The target was a DUF4351 domain-containing protein from Cyanophyceae.

Target sequence: MQYLTSFERRARQEGIEQGIEQGIEQGIEQGVRRGKIELVRQLLSERLGSIDAQRQSRLDQLSSSQLDALARQLFQFQSLDDLDDWLDSLDS

Starting binder: MSSSEEKRKILRALAKRADRLYAEIQEAARELIEKRPYTEEDVIEVLKKLDEQGEKFERALRELMR

Predicted complex (target, then binder):
């Protein structure tokens, strides 16, 4: 029969609390990012036309800082092809 | 009831507030587009407010977990 040592119990408990804390921090970060995605998508759609599922999926992959950069660039886009080119430039 | 359970309850409440924040941002973006022509600065202001609210929330979380 195995026993958990005092050290093992404390490590397990600390891991649960760290997991909850990290989950909330990740949830806040993801929510900020999701909010930025929604804003940028609406602006792109208003200026350039509806965003299809493929482009939406690519936008969903962007970091918060990449979304900030996109928000500054989209005012120079003349078409969704420019969006595609900008997104393609990130893959390198 | 353990201290860990109380922390989980408070952390869930903070997560719900974060969800409400994002709903508010969606509404703000909608209002911006509907009311008048918007500029790059208008959009960047909204992005800054979102970042500021996230930082304020993260700070509150860290204070709670001290």
């Amino acid at each position: 029969m195995q026993y958990l040592t005092s050290f093992e119990r404390r490590a397990r408990q600390e891991g649960i609390e760290q997991g909850i804390e990290q989950g909330i921090e990740q949830g806040i970060e993801q929510g900020v990012r999701r909010g930025k995605i929604e804003l940028v998508r609406q602006l792109l759609s208003e200026r350039l036309g509806s965003i299809d599922a493929q482009r939406q999926s690519r936008l969903d992959q962007l970091s918060s800082s990449q979304l900030d950069a996109l928000a500054r660039q989209l005012f120079q886009f003349q078409s969704l092809d420019d969006l595609d080119d900008w997104l393609d430039s990130l893959d390198s | 009831m353990s201290s860990s359970e109380e922390k989980r309850k408070i952390l869930r409440a903070l997560a719900k507030r974060a969800d409400r924040l994002y709903a508010e941002i969606q509404e703000a973006a909608r209002e911006l587009i509907e009311k008048r022509p918007y500029t790059e600065e208008d959009v960047i202001e909204v992005l800054k407010k979102l970042d500021e609210q996230g930082e304020k929330f993260e700070r509150a979380l860290r204070e709670l977990m001290r």

All structures and outcomes here were computed, and none was confirmed by experiment.

## Candidate 1: F57L

F57, in the binder's second helix, rested against target I28. The F57L variant was predicted to bind more avidly than the starting design and became the incumbent. Leucine kept the I28 contact, and the neighboring binder residue E58 now reached I28 too. The smaller aliphatic side chain may have let the helix settle more comfortably against that isoleucine.

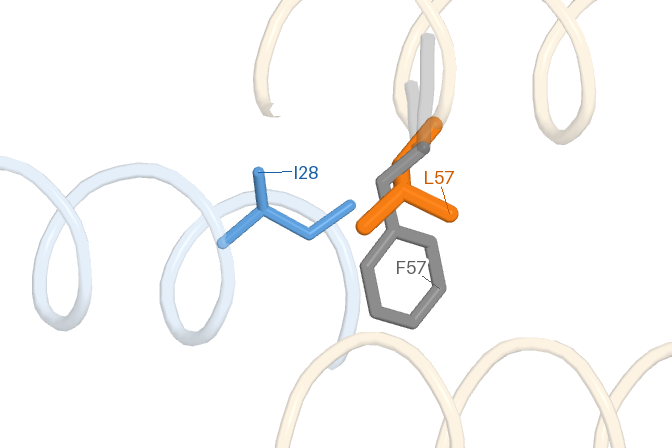
F57L beside target I28, with the old side chain in gray, the new one in orange and the target in blue. Only one of the repeated predictions is pictured each time, with dashes for its possible hydrogen bonds; some don't hold up in repeat predictions, and the text doesn't count them.

## Candidate 2: R30G and R36I

Binder R30, in the first helix, only grazed target Q42, while R36, in the loop, formed a salt bridge with target E46. Predicted binding after R30G and R36I deteriorated sharply, and the pair was dropped. No reliable bound arrangement emerged. Isoleucine cannot replace a charge pair, and glycine tends to destabilize helices, so either substitution could have been responsible.

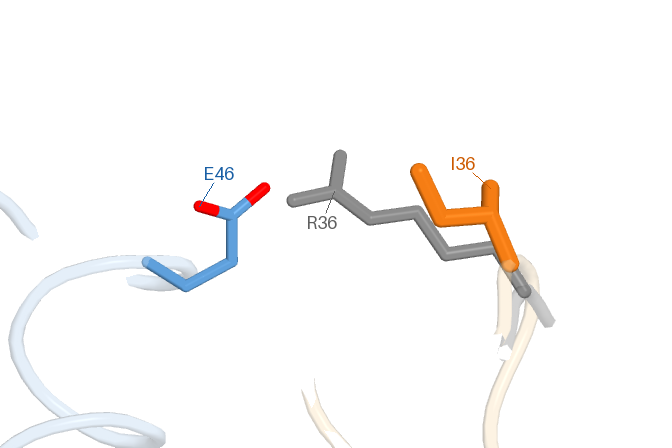
R36I with target E46.

## Candidate 3: L47R and G54F

In the binder's second helix, L47 lay against target K36 and L39, and G54 brushed target I28 and V32. For L47R with G54F, the computed verdict was strongly unfavorable, so the incumbent stayed. The complex was too uncertain to read contacts from. Arginine may have been repelled by target K36, and phenylalanine may have needed more room than the glycine site offered.

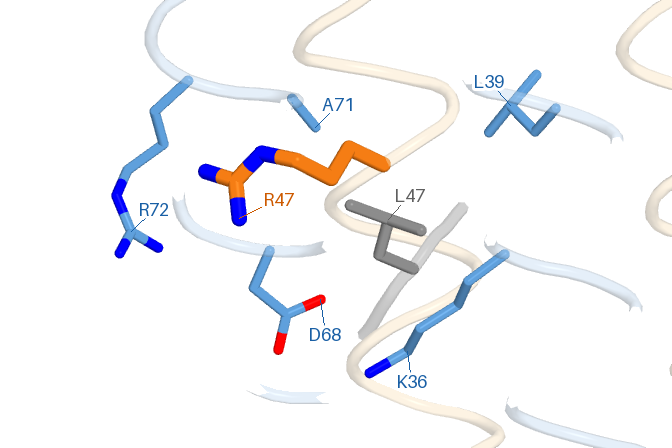
L47R among target K36, L39, D68, A71 and R72.

## Candidate 4: I33F and I44M

Binder I33, late in the first helix, touched target Q42 and L43, and I44, in the second, touched target R72. The variant with I33F and I44M was expected to bind more avidly than the incumbent and replaced it. Both residues kept their partners, with F33 adding target L39 and E46 and M44 adding target D68 and A71. A broad ring and a long, flexible chain probably covered this surface better than compact isoleucines, though their contributions were not separated.

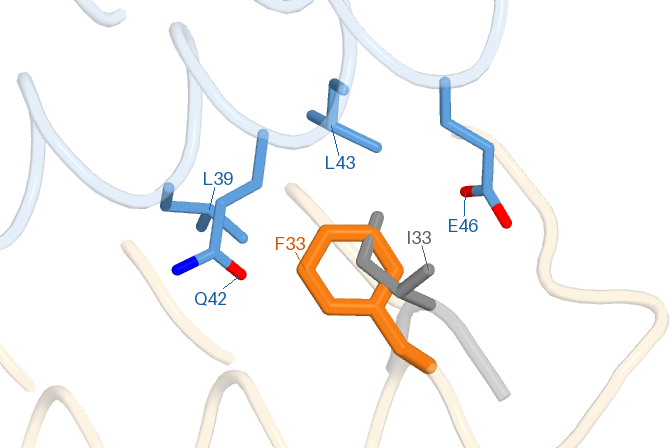
I33F with target L39, Q42, L43 and E46.

## Candidate 5: Q26M

Q26, in the binder's first helix, leaned on target E38. Modelled binding after Q26M remained comparable, and glutamine was retained. Methionine met the same glutamate and nothing new, which suggests that extra hydrophobicity had little to offer beside this charged residue.

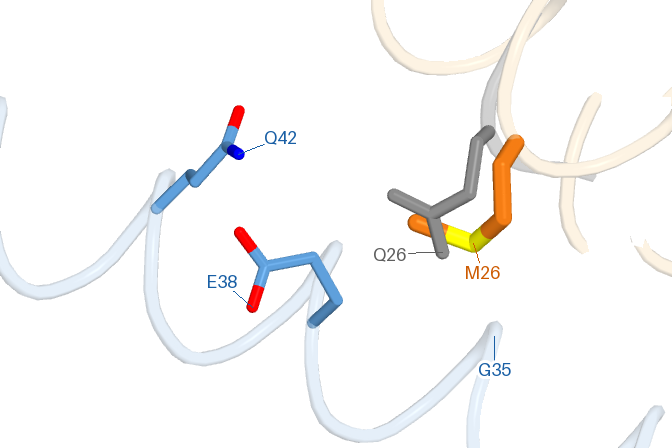
Q26M near target G35, E38 and Q42.

## Candidate 6: Y22E and A29T

Along the binder's first helix, Y22 covered target R34 and G35, while A29 scarcely reached target L39 and Q42. The predicted verdict on Y22E with A29T was favorable, and both were carried forward. E22 lay against target R34 and formed a salt bridge with it, and T29 made firmer contact with target L39. The gain could have come from the charge pairing, the removal of a bulky ring or the fuller packing of threonine.

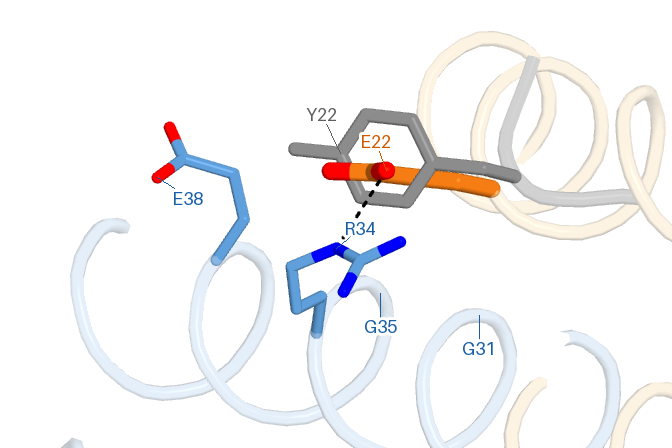
Y22E with target G31, R34, G35 and E38.

## Candidate 7: S4H and L50M

S4, near the binder's N terminus, had no consistent partner, and L50, in the second helix, touched target V32. With S4H and L50M, the binder was predicted to hold the target more tightly and became the new incumbent. H4 rested on target Q13 and hydrogen-bonded to target E17, while M50 traded V32 for target G35, K36 and L39. Greater reach at either site might explain the improvement.

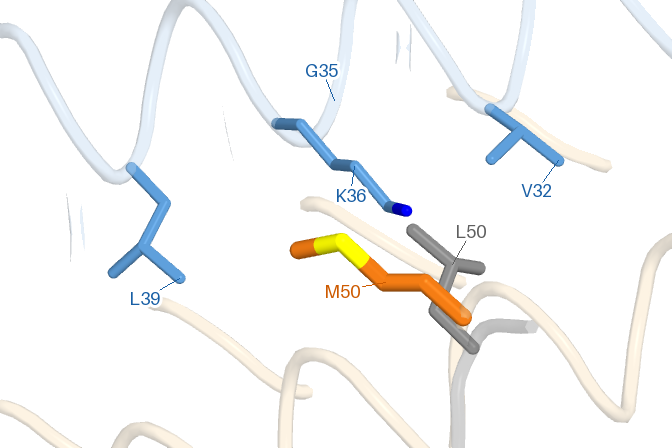
L50M among target V32, G35, K36 and L39.

## Candidate 8: E40G and E58I

In the binder's second helix, E40 contacted target F75 and E58 contacted target I28. Computed binding after E40G and E58I deteriorated, and neither was kept. I58 spread across target E25, I28 and E29, and binder R62 gained a salt bridge to target E25. However, G40 hardly reached F75, and binder L11 and Q26 lost touch with target E17 and E38, respectively. Glycine plausibly cost both packing and helix stability, although this pair alone could not show that.

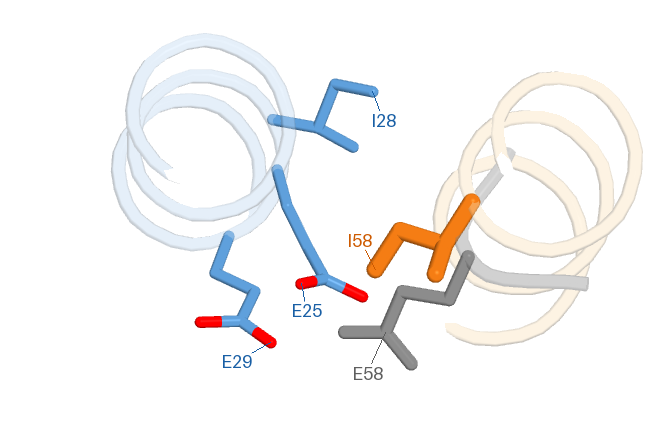
E58I with target E25, I28 and E29.

## Candidate 9: L21M and L47I

Binder L21, in the first helix, sat against target I28, and L47 against target K36 and L39. For L21M with L47I, the modelled verdict was unfavorable, so both leucines stayed. M21 found no stable partner, I47 retained only L39, and binder E22 lost its hold on target R34. Since both substitutions preserved hydrophobicity, side-chain shape probably mattered at one or both sites.

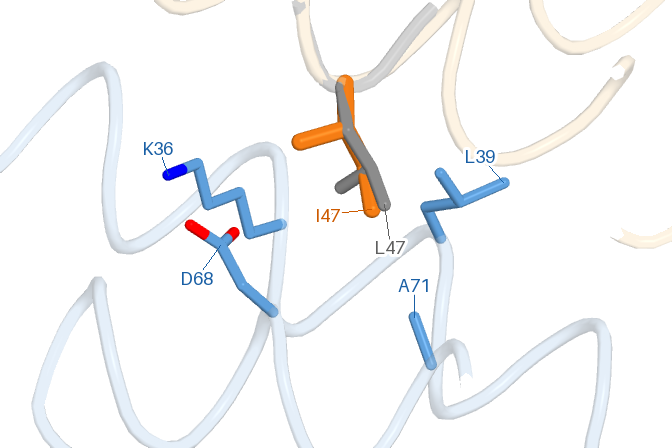
L47I near target K36, L39, D68 and A71.

## Candidate 10: M44E and L61Q

Toward opposite ends of the binder's second helix, M44 touched target A71 and R72, and L61 touched target E21, I24 and E25. The variant with M44E and L61Q was predicted to bind far less avidly than the incumbent and was discarded. E44 formed a salt bridge with R72 but left A71, while Q61 kept only I24. The bridge from binder E22 to target R34 also disappeared. The new charge pair apparently could not make up for turning these hydrophobic positions polar.

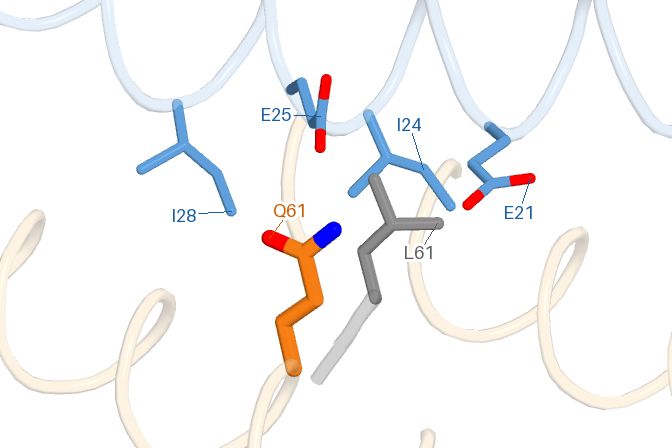
L61Q with target E21, I24, E25 and I28.

## Candidate 11: E22D and E58I

Binder E22 was salt-bridged to target R34, and binder E58 lay on target I28. Predicted binding after E22D and E58I remained comparable, leaving the incumbent in place. The shorter D22 had no lasting contact, while I58 touched target E25 and I28. Elsewhere, binder H4 and L11 lost contacts as Y38, E40 and V46 gained them. Either the changes offset each other or the R34 bridge contributed little.

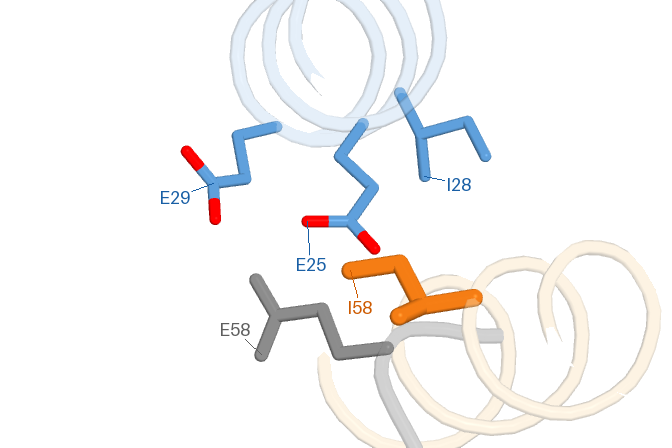
E58I alongside target E25, I28 and E29.

## Candidate 12: L64A

L64, near the binder's C terminus, made no regular contact with the target. The computed verdict on L64A was favorable, and it joined the incumbent. Alanine had no steady partner either, but binder K7 gained a salt bridge with target E17, and binder M65 also came against that glutamate. The effect was presumably indirect, perhaps a small shift in how the ends of the binder's helices sat together.

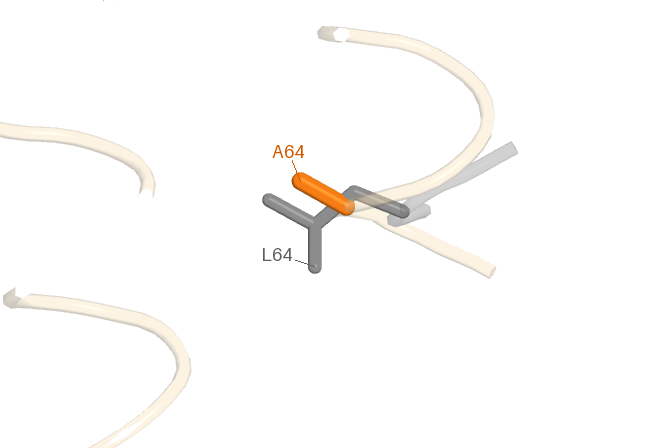
L64A, with no target residue near enough to be drawn.

## Candidate 13: L61A

Binder L61 nestled among target E21, I24 and E25. The L61A variant was expected to bind less avidly than the incumbent, so leucine stayed. Alanine only skimmed E21 and I24, and although binder M65 picked up target Q18, binder H4 no longer rested on target Q13. Leucine probably supplied the bulk needed to cover I24 and the hydrocarbon portions of the flanking glutamates.

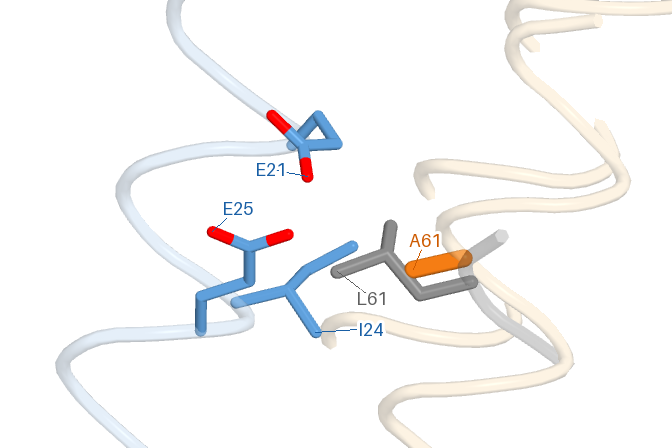
L61A with target E21, I24 and E25.

## Candidate 14: A18V

A18, midway along the binder's first helix, made only glancing contact with target I24, G27 and I28. Modelled binding after A18V was about the same, and the substitution was not adopted. Valine sat more fully against G27 and I28. There seemed to be room for it, but any packing benefit may have been offset by its weaker preference for helices.

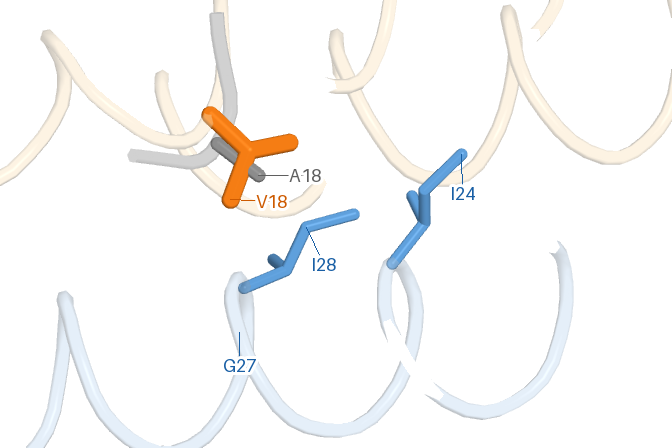
A18V facing target I24, G27 and I28.

## Candidate 15: A18D

A18D changed the same binder alanine, lightly in touch with target I24, G27 and I28. The predicted verdict was strongly unfavorable, and alanine remained. Aspartate contacted G27 and I28 and even hydrogen-bonded to the I28 backbone, while binder E58 ended up near the like-charged target E29. Stripping water from a carboxylate in this nonpolar patch probably cost much more than a hydrogen bond could repay.

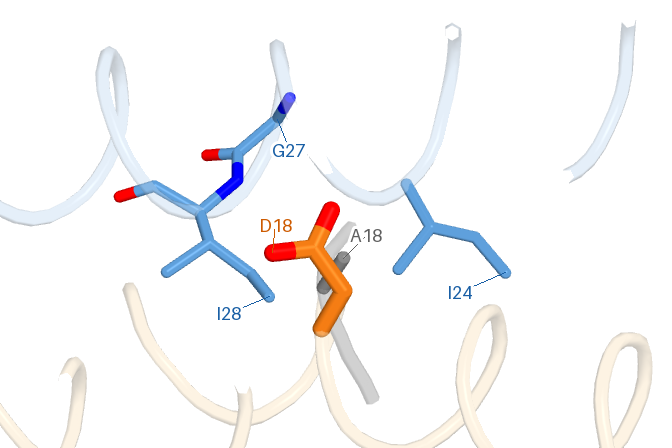
A18D facing target I24, G27 and I28.

## Candidate 16: E58I

Binder E58, which rested on target I28, was now changed alone. The E58I variant was predicted to bind about as well as the incumbent and was not kept. I58 added target E25 and binder R62 formed a salt bridge with that residue, but the bridge from binder K7 to target E17 was lost. The neutral result pointed to E40G as the likelier liability in candidate 8, though the background differed by L64A.

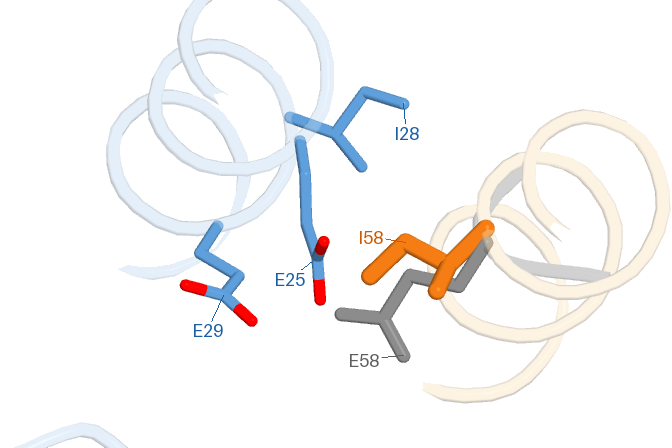
E58I next to target E25, I28 and E29.

## Candidate 17: I25A and A28L

In the binder's first helix, I25 touched target V32 and G35, whereas A28 had no consistent target contact. Computed binding after I25A and A28L improved, and both entered the incumbent. A25 kept only G35, and L28 stayed off the interface. Meanwhile, binder L21 reached target G31 and binder V46 reached target L39. A small residue opposite a glycine may have let the helices approach more closely, or L28 may have steadied the binder itself.

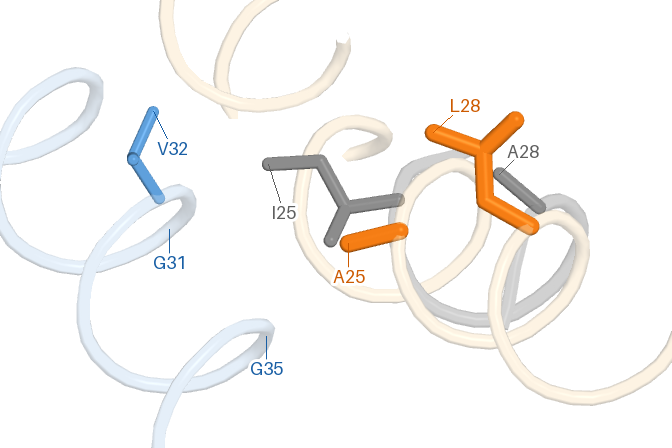
I25A and A28L with target G31, V32 and G35.

## Candidate 18: H4Y and L57F

Binder H4 touched target Q13 and hydrogen-bonded to target E17, while binder L57 lay against target I28. For H4Y with L57F, the modelled verdict was unfavorable, and the incumbent stood. Y4 kept Q13 but lost the hydrogen bond, F57 still met I28, and binder R8 came away from target I16. The result fitted the earlier preference for leucine at position 57, although tyrosine may also have contributed.

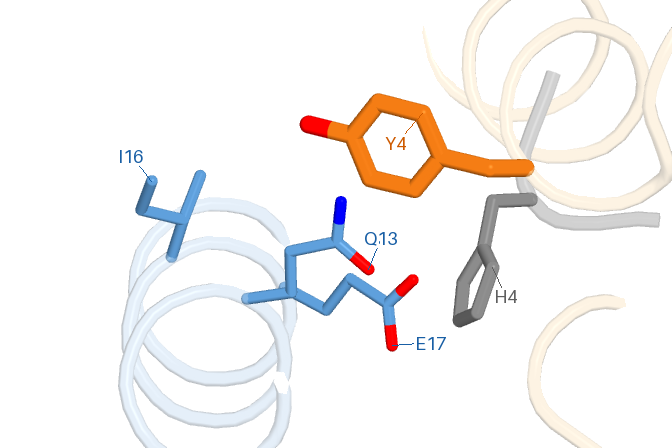
H4Y near target Q13, I16 and E17.

## Candidate 19: L47H and G54N

Binder L47 was seated on target K36 and L39, and binder G54 just reached target I28 and V32. Predicted binding after L47H and G54N deteriorated, so neither was retained. H47 kept K36 and hydrogen-bonded to target D68 but left L39, as did binder M50. N54 pressed against I28 and V32 and hydrogen-bonded to the I28 backbone. The added polar bonds apparently did not compensate for poorer hydrophobic coverage of L39.

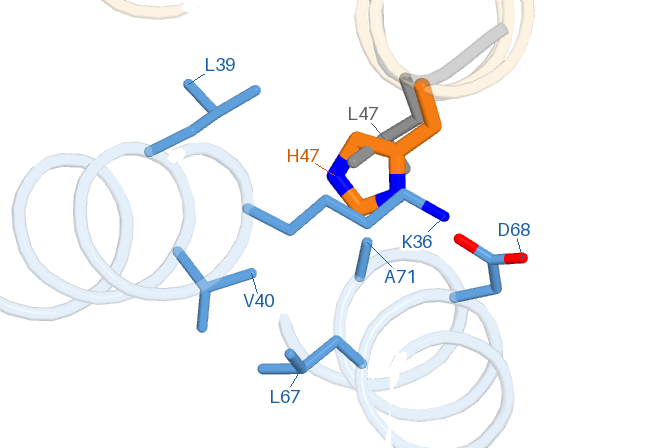
L47H among target K36, L39, V40, L67, D68 and A71.

## The resulting design and what the predictions favored

The best design was candidate 17, which carried S4H, Y22E, I25A, A28L, A29T, I33F, I44M, L50M, F57L and L64A. It was predicted to bind far better than the starting design, and its interface was modelled with confidence.

Final binder: MSSHEEKRKILRALAKRADRLEAEAQELTRELFEKRPYTEEDVMEVLKKMDEQGEKLERALREAMR

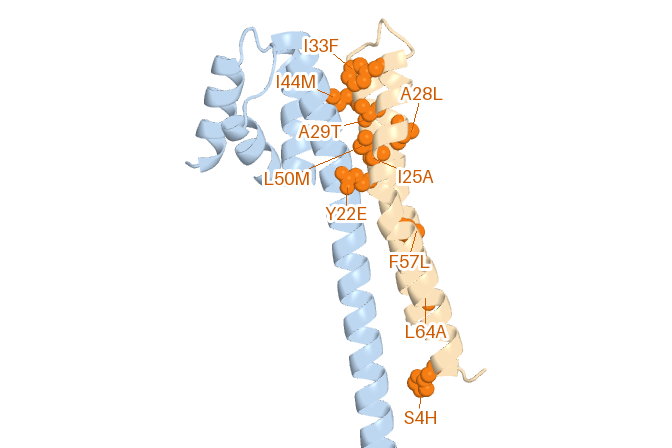
The whole final complex, with the target in pale blue, the binder in pale orange and the side chains that differ from the start as orange spheres.

The predictions favored a long, mostly hydrophobic face with side chains matched in size to the target. Binder L11, L21, L57 and L61 covered the stripe of target I20, I24 and I28, and single substitutions supported leucine over phenylalanine at 57 and over alanine at 61. Binder T29, V46, L47 and M50 surrounded target L39. Farther along, binder F33, Y38 and V43 met target L43, and binder M44 lay on target A71 and R72. Opposite target G27 and G35, small uncharged residues fitted: alanine or valine at binder position 18, and alanine at 25 when accompanied by L28.

Polar contacts complemented that face, with binder H4 and K7 engaging target E17, binder R36 pairing with target E46, and binder D51 with target K36. Positions outside the interface deserved attention too, as L64A suggested.

The clearest things to avoid were aspartate at binder position 18 and loss of bulk at 61. With less certainty, because the substitutions came in pairs, the predictions also disfavored replacing L47 or R36, enlarging G54, making 44 and 61 polar, and putting glycine at helical positions 30 or 40. Overall, they favored preserving well-fitted nonpolar packing on the target's I24, I28 and L39 over trading it for an extra hydrogen bond or salt bridge.